Student: The target is a ubiquitin-like domain-containing protein from Mesangiospermae.

Target sequence: MRKRLMQAMYIRVKRNKTTYFIQCDPTETTLSIKQKLHSLVDQPPGNQQLILLATTEVVLDDSKTLADQKVENDAVVALTLRKGFVLL

Starting minibinder: MTKFEKLIPKVVKKVMGKSEKEQQITLDDYKNAPPKQQRELQELIALLAEQNGVDTGGFNPNQ

Structure prediction before any mutation:
């Protein structure tokens, strides 16, 4: 017997005044989210830092899942970029 | 307000159980998003509405 749940969710990734709505699944990793953001912000995952803005601010770990880090549907996640990689 | 902008609060309320304030916050974020991201949310919200029986008012993101 196989039970499969389609867990469509999204997070609101915020950079300055811009919001990116990223479709995701609770079981995917923070790295997976950064890979989706790569084309949107033109910055590779290595230049990205994601911070969950919940009751406390939590810097998301690339190797952990969204569920492990208690990232919920419609969550707000701040995106910051490494300044040294935007020169030129 | 567009048909899609009316659909966002309905879906956020029914699917996620969010308050009217939180529904409005999501709508405001949509309005400030880049056009590509607006299209992504349109498709996602339409999918969630269909899966959860929310009346779409005839909205179709694939026009």

Tutor: Every structure and binding effect we discuss is computed, not measured.

Student: The first round is A33M. The binder's Ala33, in a loop, rests against the target's Phe21. Is the prediction stronger binding, weaker binding or no change?

Tutor: Weaker, so the start remains our working design. The variant cannot be placed reliably on the target. Perhaps methionine needs more room than this loop has beside the ring.

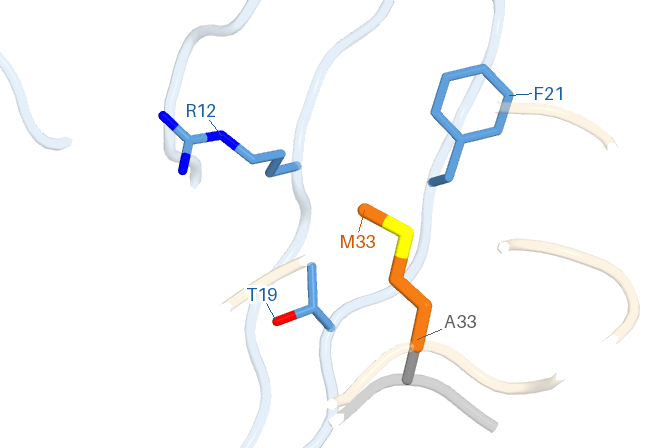
A33M is shown with the old side chain gray, the new one orange, and target residues Arg12, Thr19 and Phe21 blue. In every panel, a dashed line is a polar contact in that particular model; some don't hold up in repeat predictions, and the text doesn't count them.

Student: The binder's Leu44, in helix 3, packs against the target's Tyr10 and Gln23. Does L44I strengthen or weaken the modelled complex?

Tutor: It strengthens it greatly, and joins the working design. Ile44 keeps both contacts and adds target Met9, while binder Lys18 gains a salt bridge to target Asp74, though it also nears the like-charged target Arg12. Isoleucine branches closer to the backbone, which may fit these strands better.

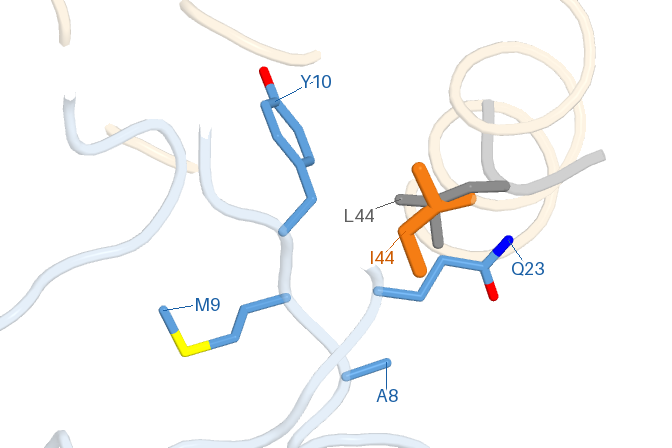
L44I is shown with target residues Ala8, Met9, Tyr10 and Gln23.

Student: Binder Glu40, also in helix 3, hydrogen-bonds to target Gln23. I need predicted binding at least as good as the working design's. Does E40Q clear that bar?

Tutor: No, it falls short. Gln40 loses those bonds and only grazes target Phe21 and Leu40, and binder Gln37 loses its bond to the Phe21 backbone. The charged carboxylate is probably the better hydrogen-bond acceptor here.

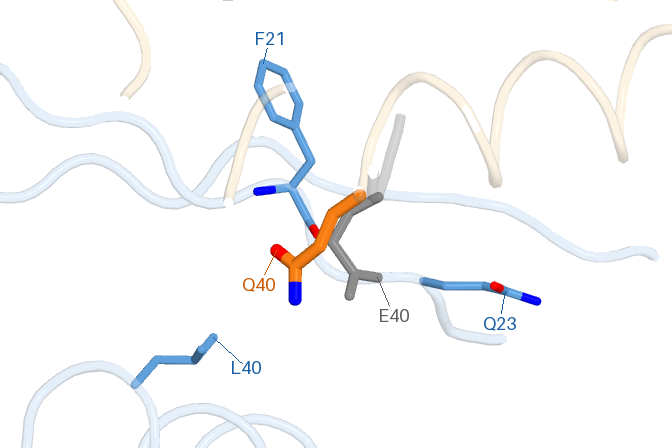
E40Q is shown with target residues Phe21, Gln23 and Leu40.

Student: Next door, binder Leu41 lies against target Tyr10 and Phe21. Does L41Q improve predicted binding?

Tutor: No, it is a large regression, and no dependable bound arrangement emerges. A polar amide likely pays to shed its water against those aromatic rings and gets little back.

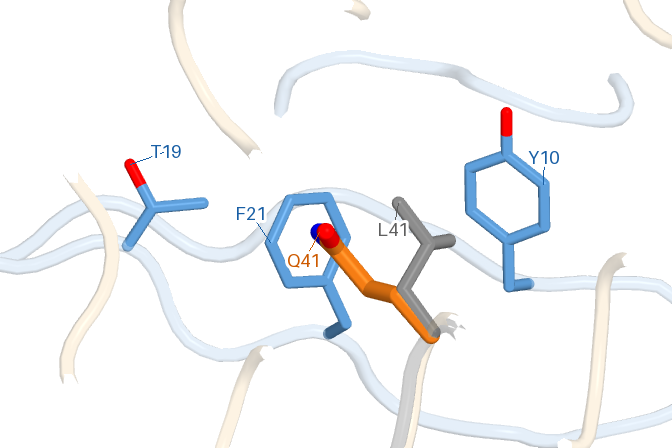
L41Q is laid onto the earlier design's pose, with target residues Tyr10, Thr19 and Phe21.

Student: Val12, in the binder's helix 1, only brushes target Tyr10 and Asp74. Is V12Y expected to disrupt association?

Tutor: Yes, severely. The new tyrosine hydrogen-bonds to target Tyr10, but binder Thr26 loses its hydrogen bond and packing with Asp74. The bulky ring may push that part of the interface apart, costing more than its own bond returns.

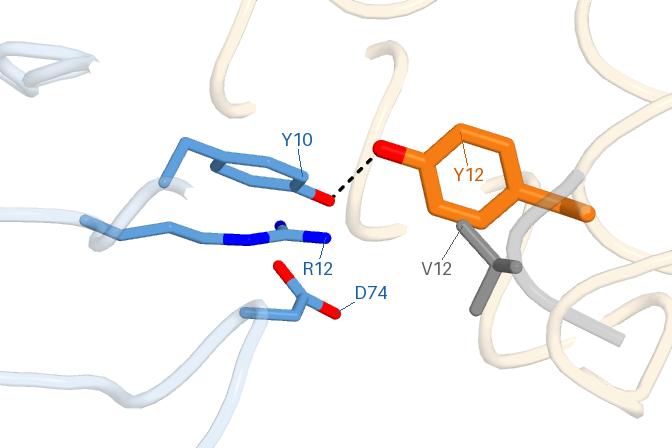
V12Y is shown with target residues Tyr10, Arg12 and Asp74.

Student: V12L replaces that same lightly touching valine. Where does the prediction sort it: stronger, weaker or unchanged?

Tutor: Stronger, and the edit is carried forward. Binder Leu12 packs against target Asp74. Binder Lys18 trades its salt bridge with Asp74 for packing and moves clear of target Arg12, while binder Met16 leaves Asp74. Leucine plausibly spans a gap that valine leaves open and tyrosine overfills.

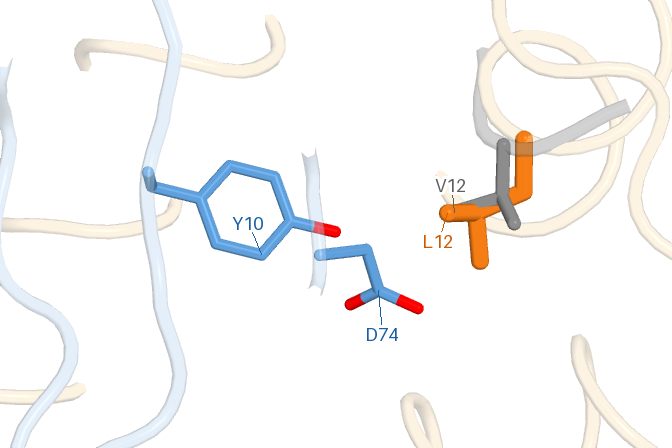
V12L is shown with target residues Tyr10 and Asp74.

Student: Binder Leu48, in helix 3, now sits just within reach of target Ala8 and Asn73. Does L48I strengthen or weaken the complex?

Tutor: It is predicted to strengthen it, so the working design now holds L44I, V12L and L48I. Ile48 settles onto target Ala8, Met9 and Tyr10. Binder Leu47 also meets Ala8, and binder Gln51 bonds to that residue's backbone. The changed shape seems to seat this end of the helix more snugly.

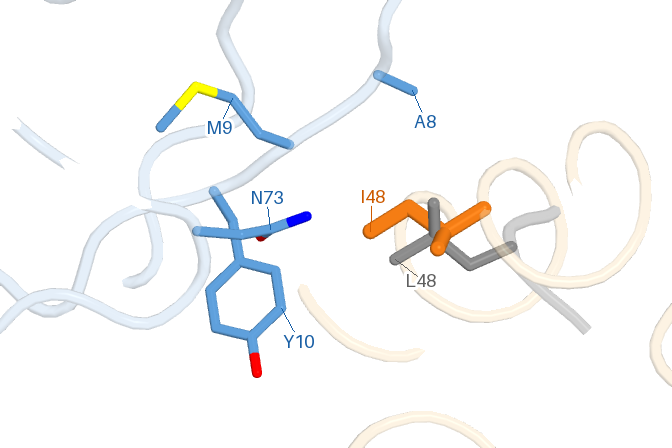
L48I is shown with target residues Ala8, Met9, Tyr10 and Asn73.

Student: I48W replaces that isoleucine lying on target Ala8, Met9 and Tyr10. Does it at least match the working design's predicted binding?

Tutor: No, it falls far short, and the binder's placement becomes uncertain. Tryptophan's double ring is probably too large for a spot where helix and target lie so close.

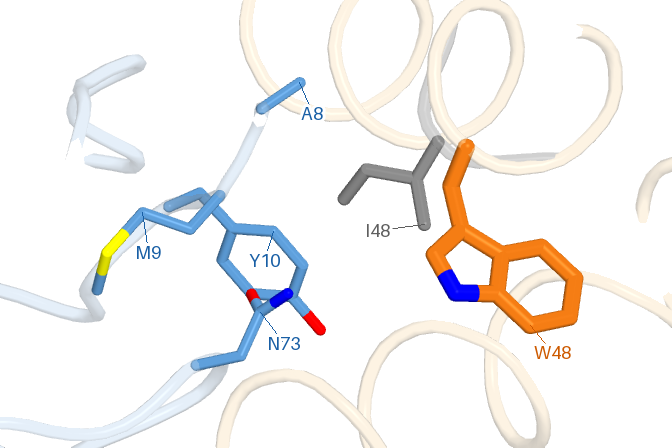
I48W is laid onto the earlier design's pose, with target residues Ala8, Met9, Tyr10 and Asn73.

Student: Ile25, in the binder's helix 2, skims target Arg12. Is I25E an improvement?

Tutor: No, computed binding is about the same, so Ile25 stays. Glu25 also only skims the arginine, forming no salt bridge. Opposite charges presumably gain little when they meet so loosely.

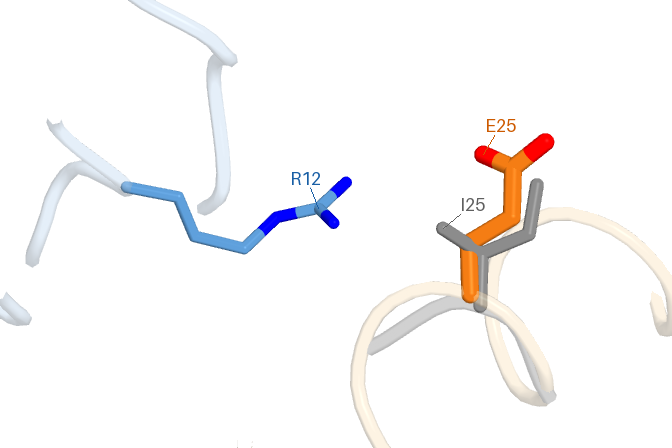
I25E is shown with target residue Arg12.

Student: Binder Met16, in helix 1, leans on target Tyr10 and Asn73. Does M16F disrupt the predicted association?

Tutor: Yes, badly, leaving no trustworthy picture of the complex. Methionine can bend to follow a surface, whereas a rigid phenyl ring may be unable to fit.

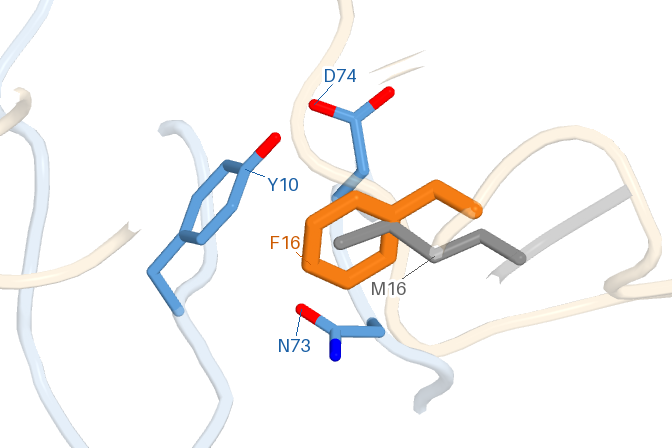
M16F is laid onto the earlier design's pose, with target residues Tyr10, Asn73 and Asp74.

Student: This round returns to binder Leu41, against target Tyr10 and Phe21. Is L41M modelled as stronger, weaker or unchanged?

Tutor: Essentially unchanged, and the working design keeps leucine. Met41 contacts both rings, so a flexible hydrophobic chain can apparently do the same job.

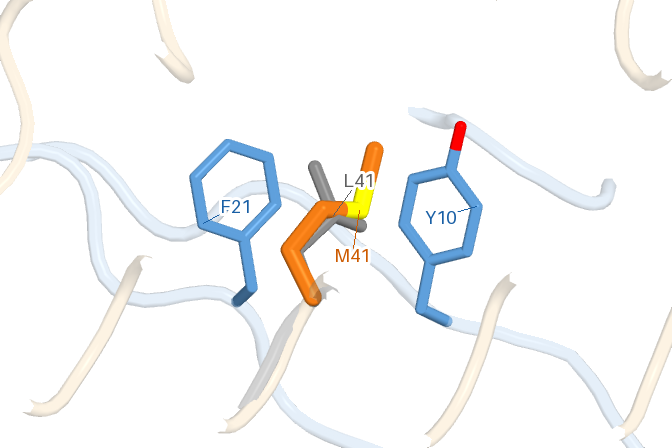
L41M is shown with target residues Tyr10 and Phe21.

Student: Binder Ile45, one turn along helix 3, also presses on target Tyr10. Does I45Y strengthen or weaken the computed complex?

Tutor: It weakens it greatly. The variant has no convincing docked position to inspect, but crowding is a reasonable guess, since several binder side chains already surround Tyr10.

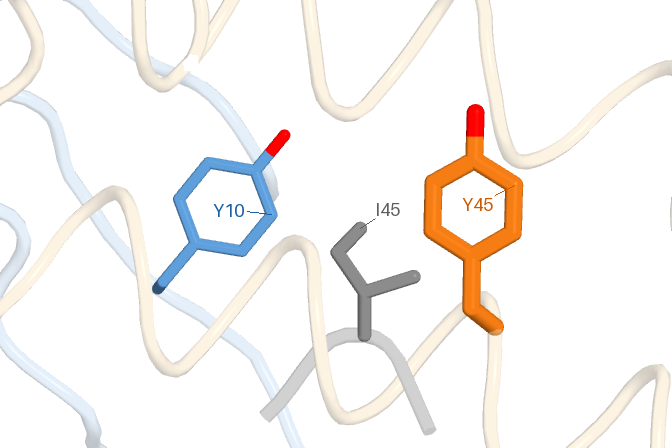
I45Y is laid onto the earlier design's pose, with target residue Tyr10.

Student: Binder Lys36, early in helix 3, makes glancing contact with target Leu40. Is K36I at least as good as the working design?

Tutor: Yes, it roughly matches it in predicted binding, though it is not adopted. Ile36 finds no lasting contact with the target, which suggests that this position contributes little.

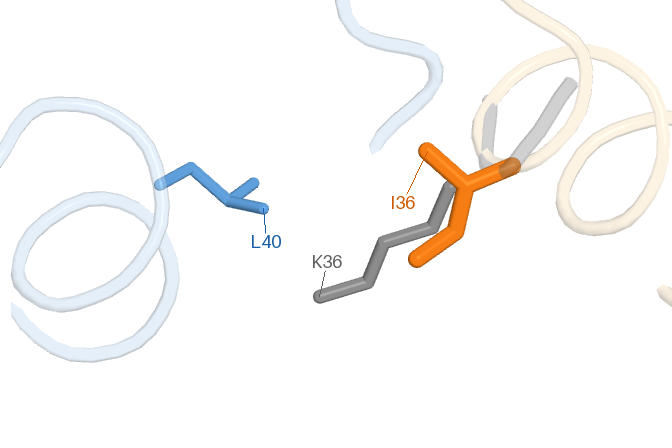
K36I is shown with target residue Leu40.

Student: Farther along that helix, binder Leu47 rests on target Ala8. Does L47E improve expected binding?

Tutor: No, it is a regression. Glu47 keeps the Ala8 contact and hydrogen-bonds to target Gln23, but binder Glu40 loses its bonds to Gln23, and binder Asp29 comes off target Thr19. The two glutamates may be competing for one partner.

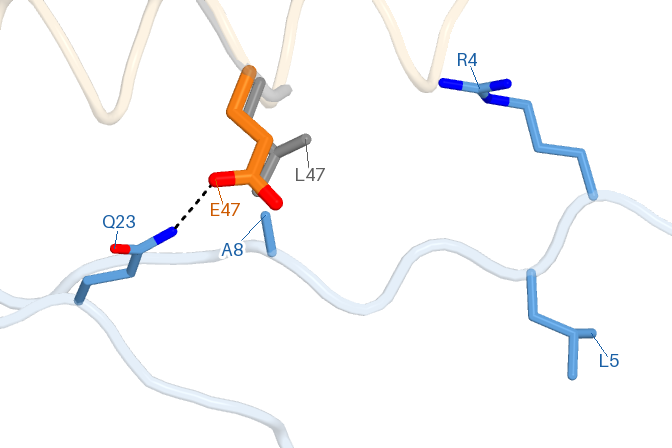
L47E is shown with target residues Arg4, Leu5, Ala8 and Gln23.

Student: Binder Asp29, in helix 2, forms salt bridges with target Arg12 and Lys14 and touches Thr19. Does D29F disrupt association?

Tutor: Yes, predicted binding drops sharply. The binder adopts a different pose, with its Phe29 against target Thr55. The lost salt bridges likely help fix the binder's orientation, which an uncharged ring cannot do in the same way.

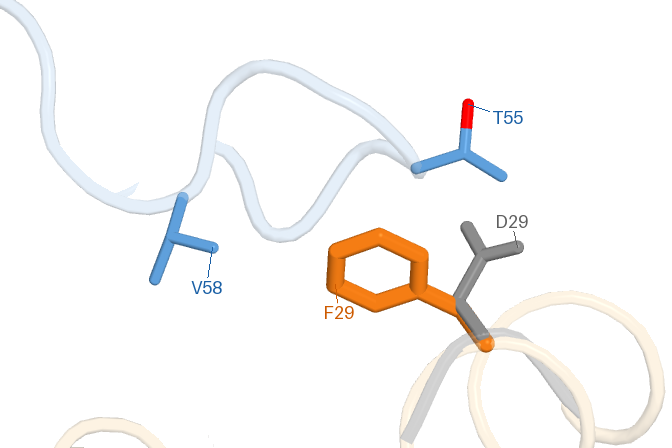
D29F is shown with the old binder laid onto the new pose, alongside target residues Thr55 and Val58.

Student: L41I again edits the binder leucine that contacts target Tyr10 and Phe21. Is the prediction stronger, weaker or no change?

Tutor: Much weaker. Ile41 holds Phe21 but loses Tyr10, and binder Gln37 and Glu40 lose their hydrogen bonds to the target. Leucine and methionine reach both rings, so branching near the backbone seems to be a poor shape here, although it helps at binder positions 44 and 48.

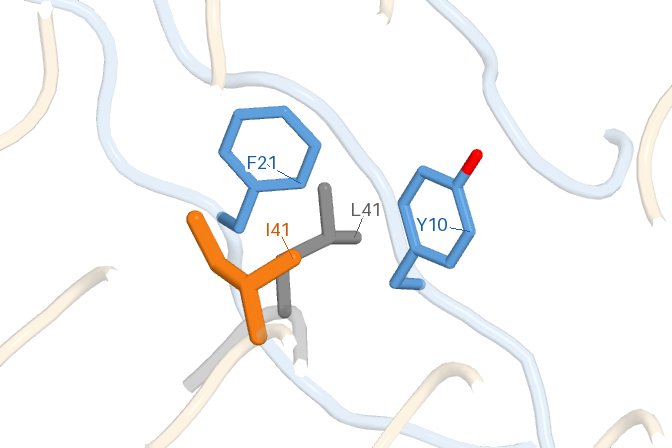
L41I is shown with target residues Tyr10 and Phe21.

Student: Which design ranks best overall?

Tutor: The one carrying V12L, L44I and L48I. It is predicted to bind far better than the start, with a confidently modelled interface.

Its sequence: MTKFEKLIPKVLKKVMGKSEKEQQITLDDYKNAPPKQQRELQEIIALIAEQNGVDTGGFNPNQ

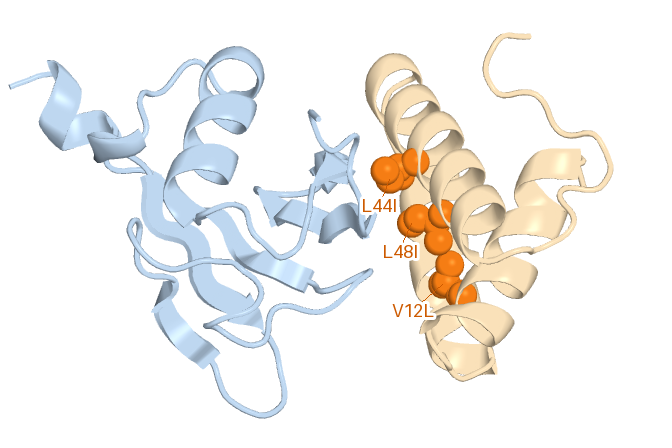
The whole final complex is shown with the target pale blue, the binder pale orange, and side chains that differ from the start as orange spheres.

Student: So what does this target want from a binder?

Tutor: The predictions favor medium-sized, nonaromatic hydrophobic side chains over the target's Ala8, Met9, Tyr10 and Phe21, each shaped for its spot. On the binder, that means isoleucine at 44, 45 and 48, leucine or methionine at 41, methionine at 16, and leucine at 12 to reach target Asp74.

Around that core, they favor keeping the polar anchors: binder Asp29 with target Arg12 and Lys14, binder Glu40 with target Gln23, and probably binder Thr26 with target Asp74 and binder Gln37 with the target's Phe21 backbone. Binder positions 25 and 36 look tolerant, on the evidence of one edit each.

They disfavor aromatic rings at binder positions 12, 16, 29, 45 and 48, methionine in place of the small Ala33, glutamine at 40 or 41, isoleucine at 41, and glutamate at 47, whose new hydrogen bond comes with the loss of existing ones.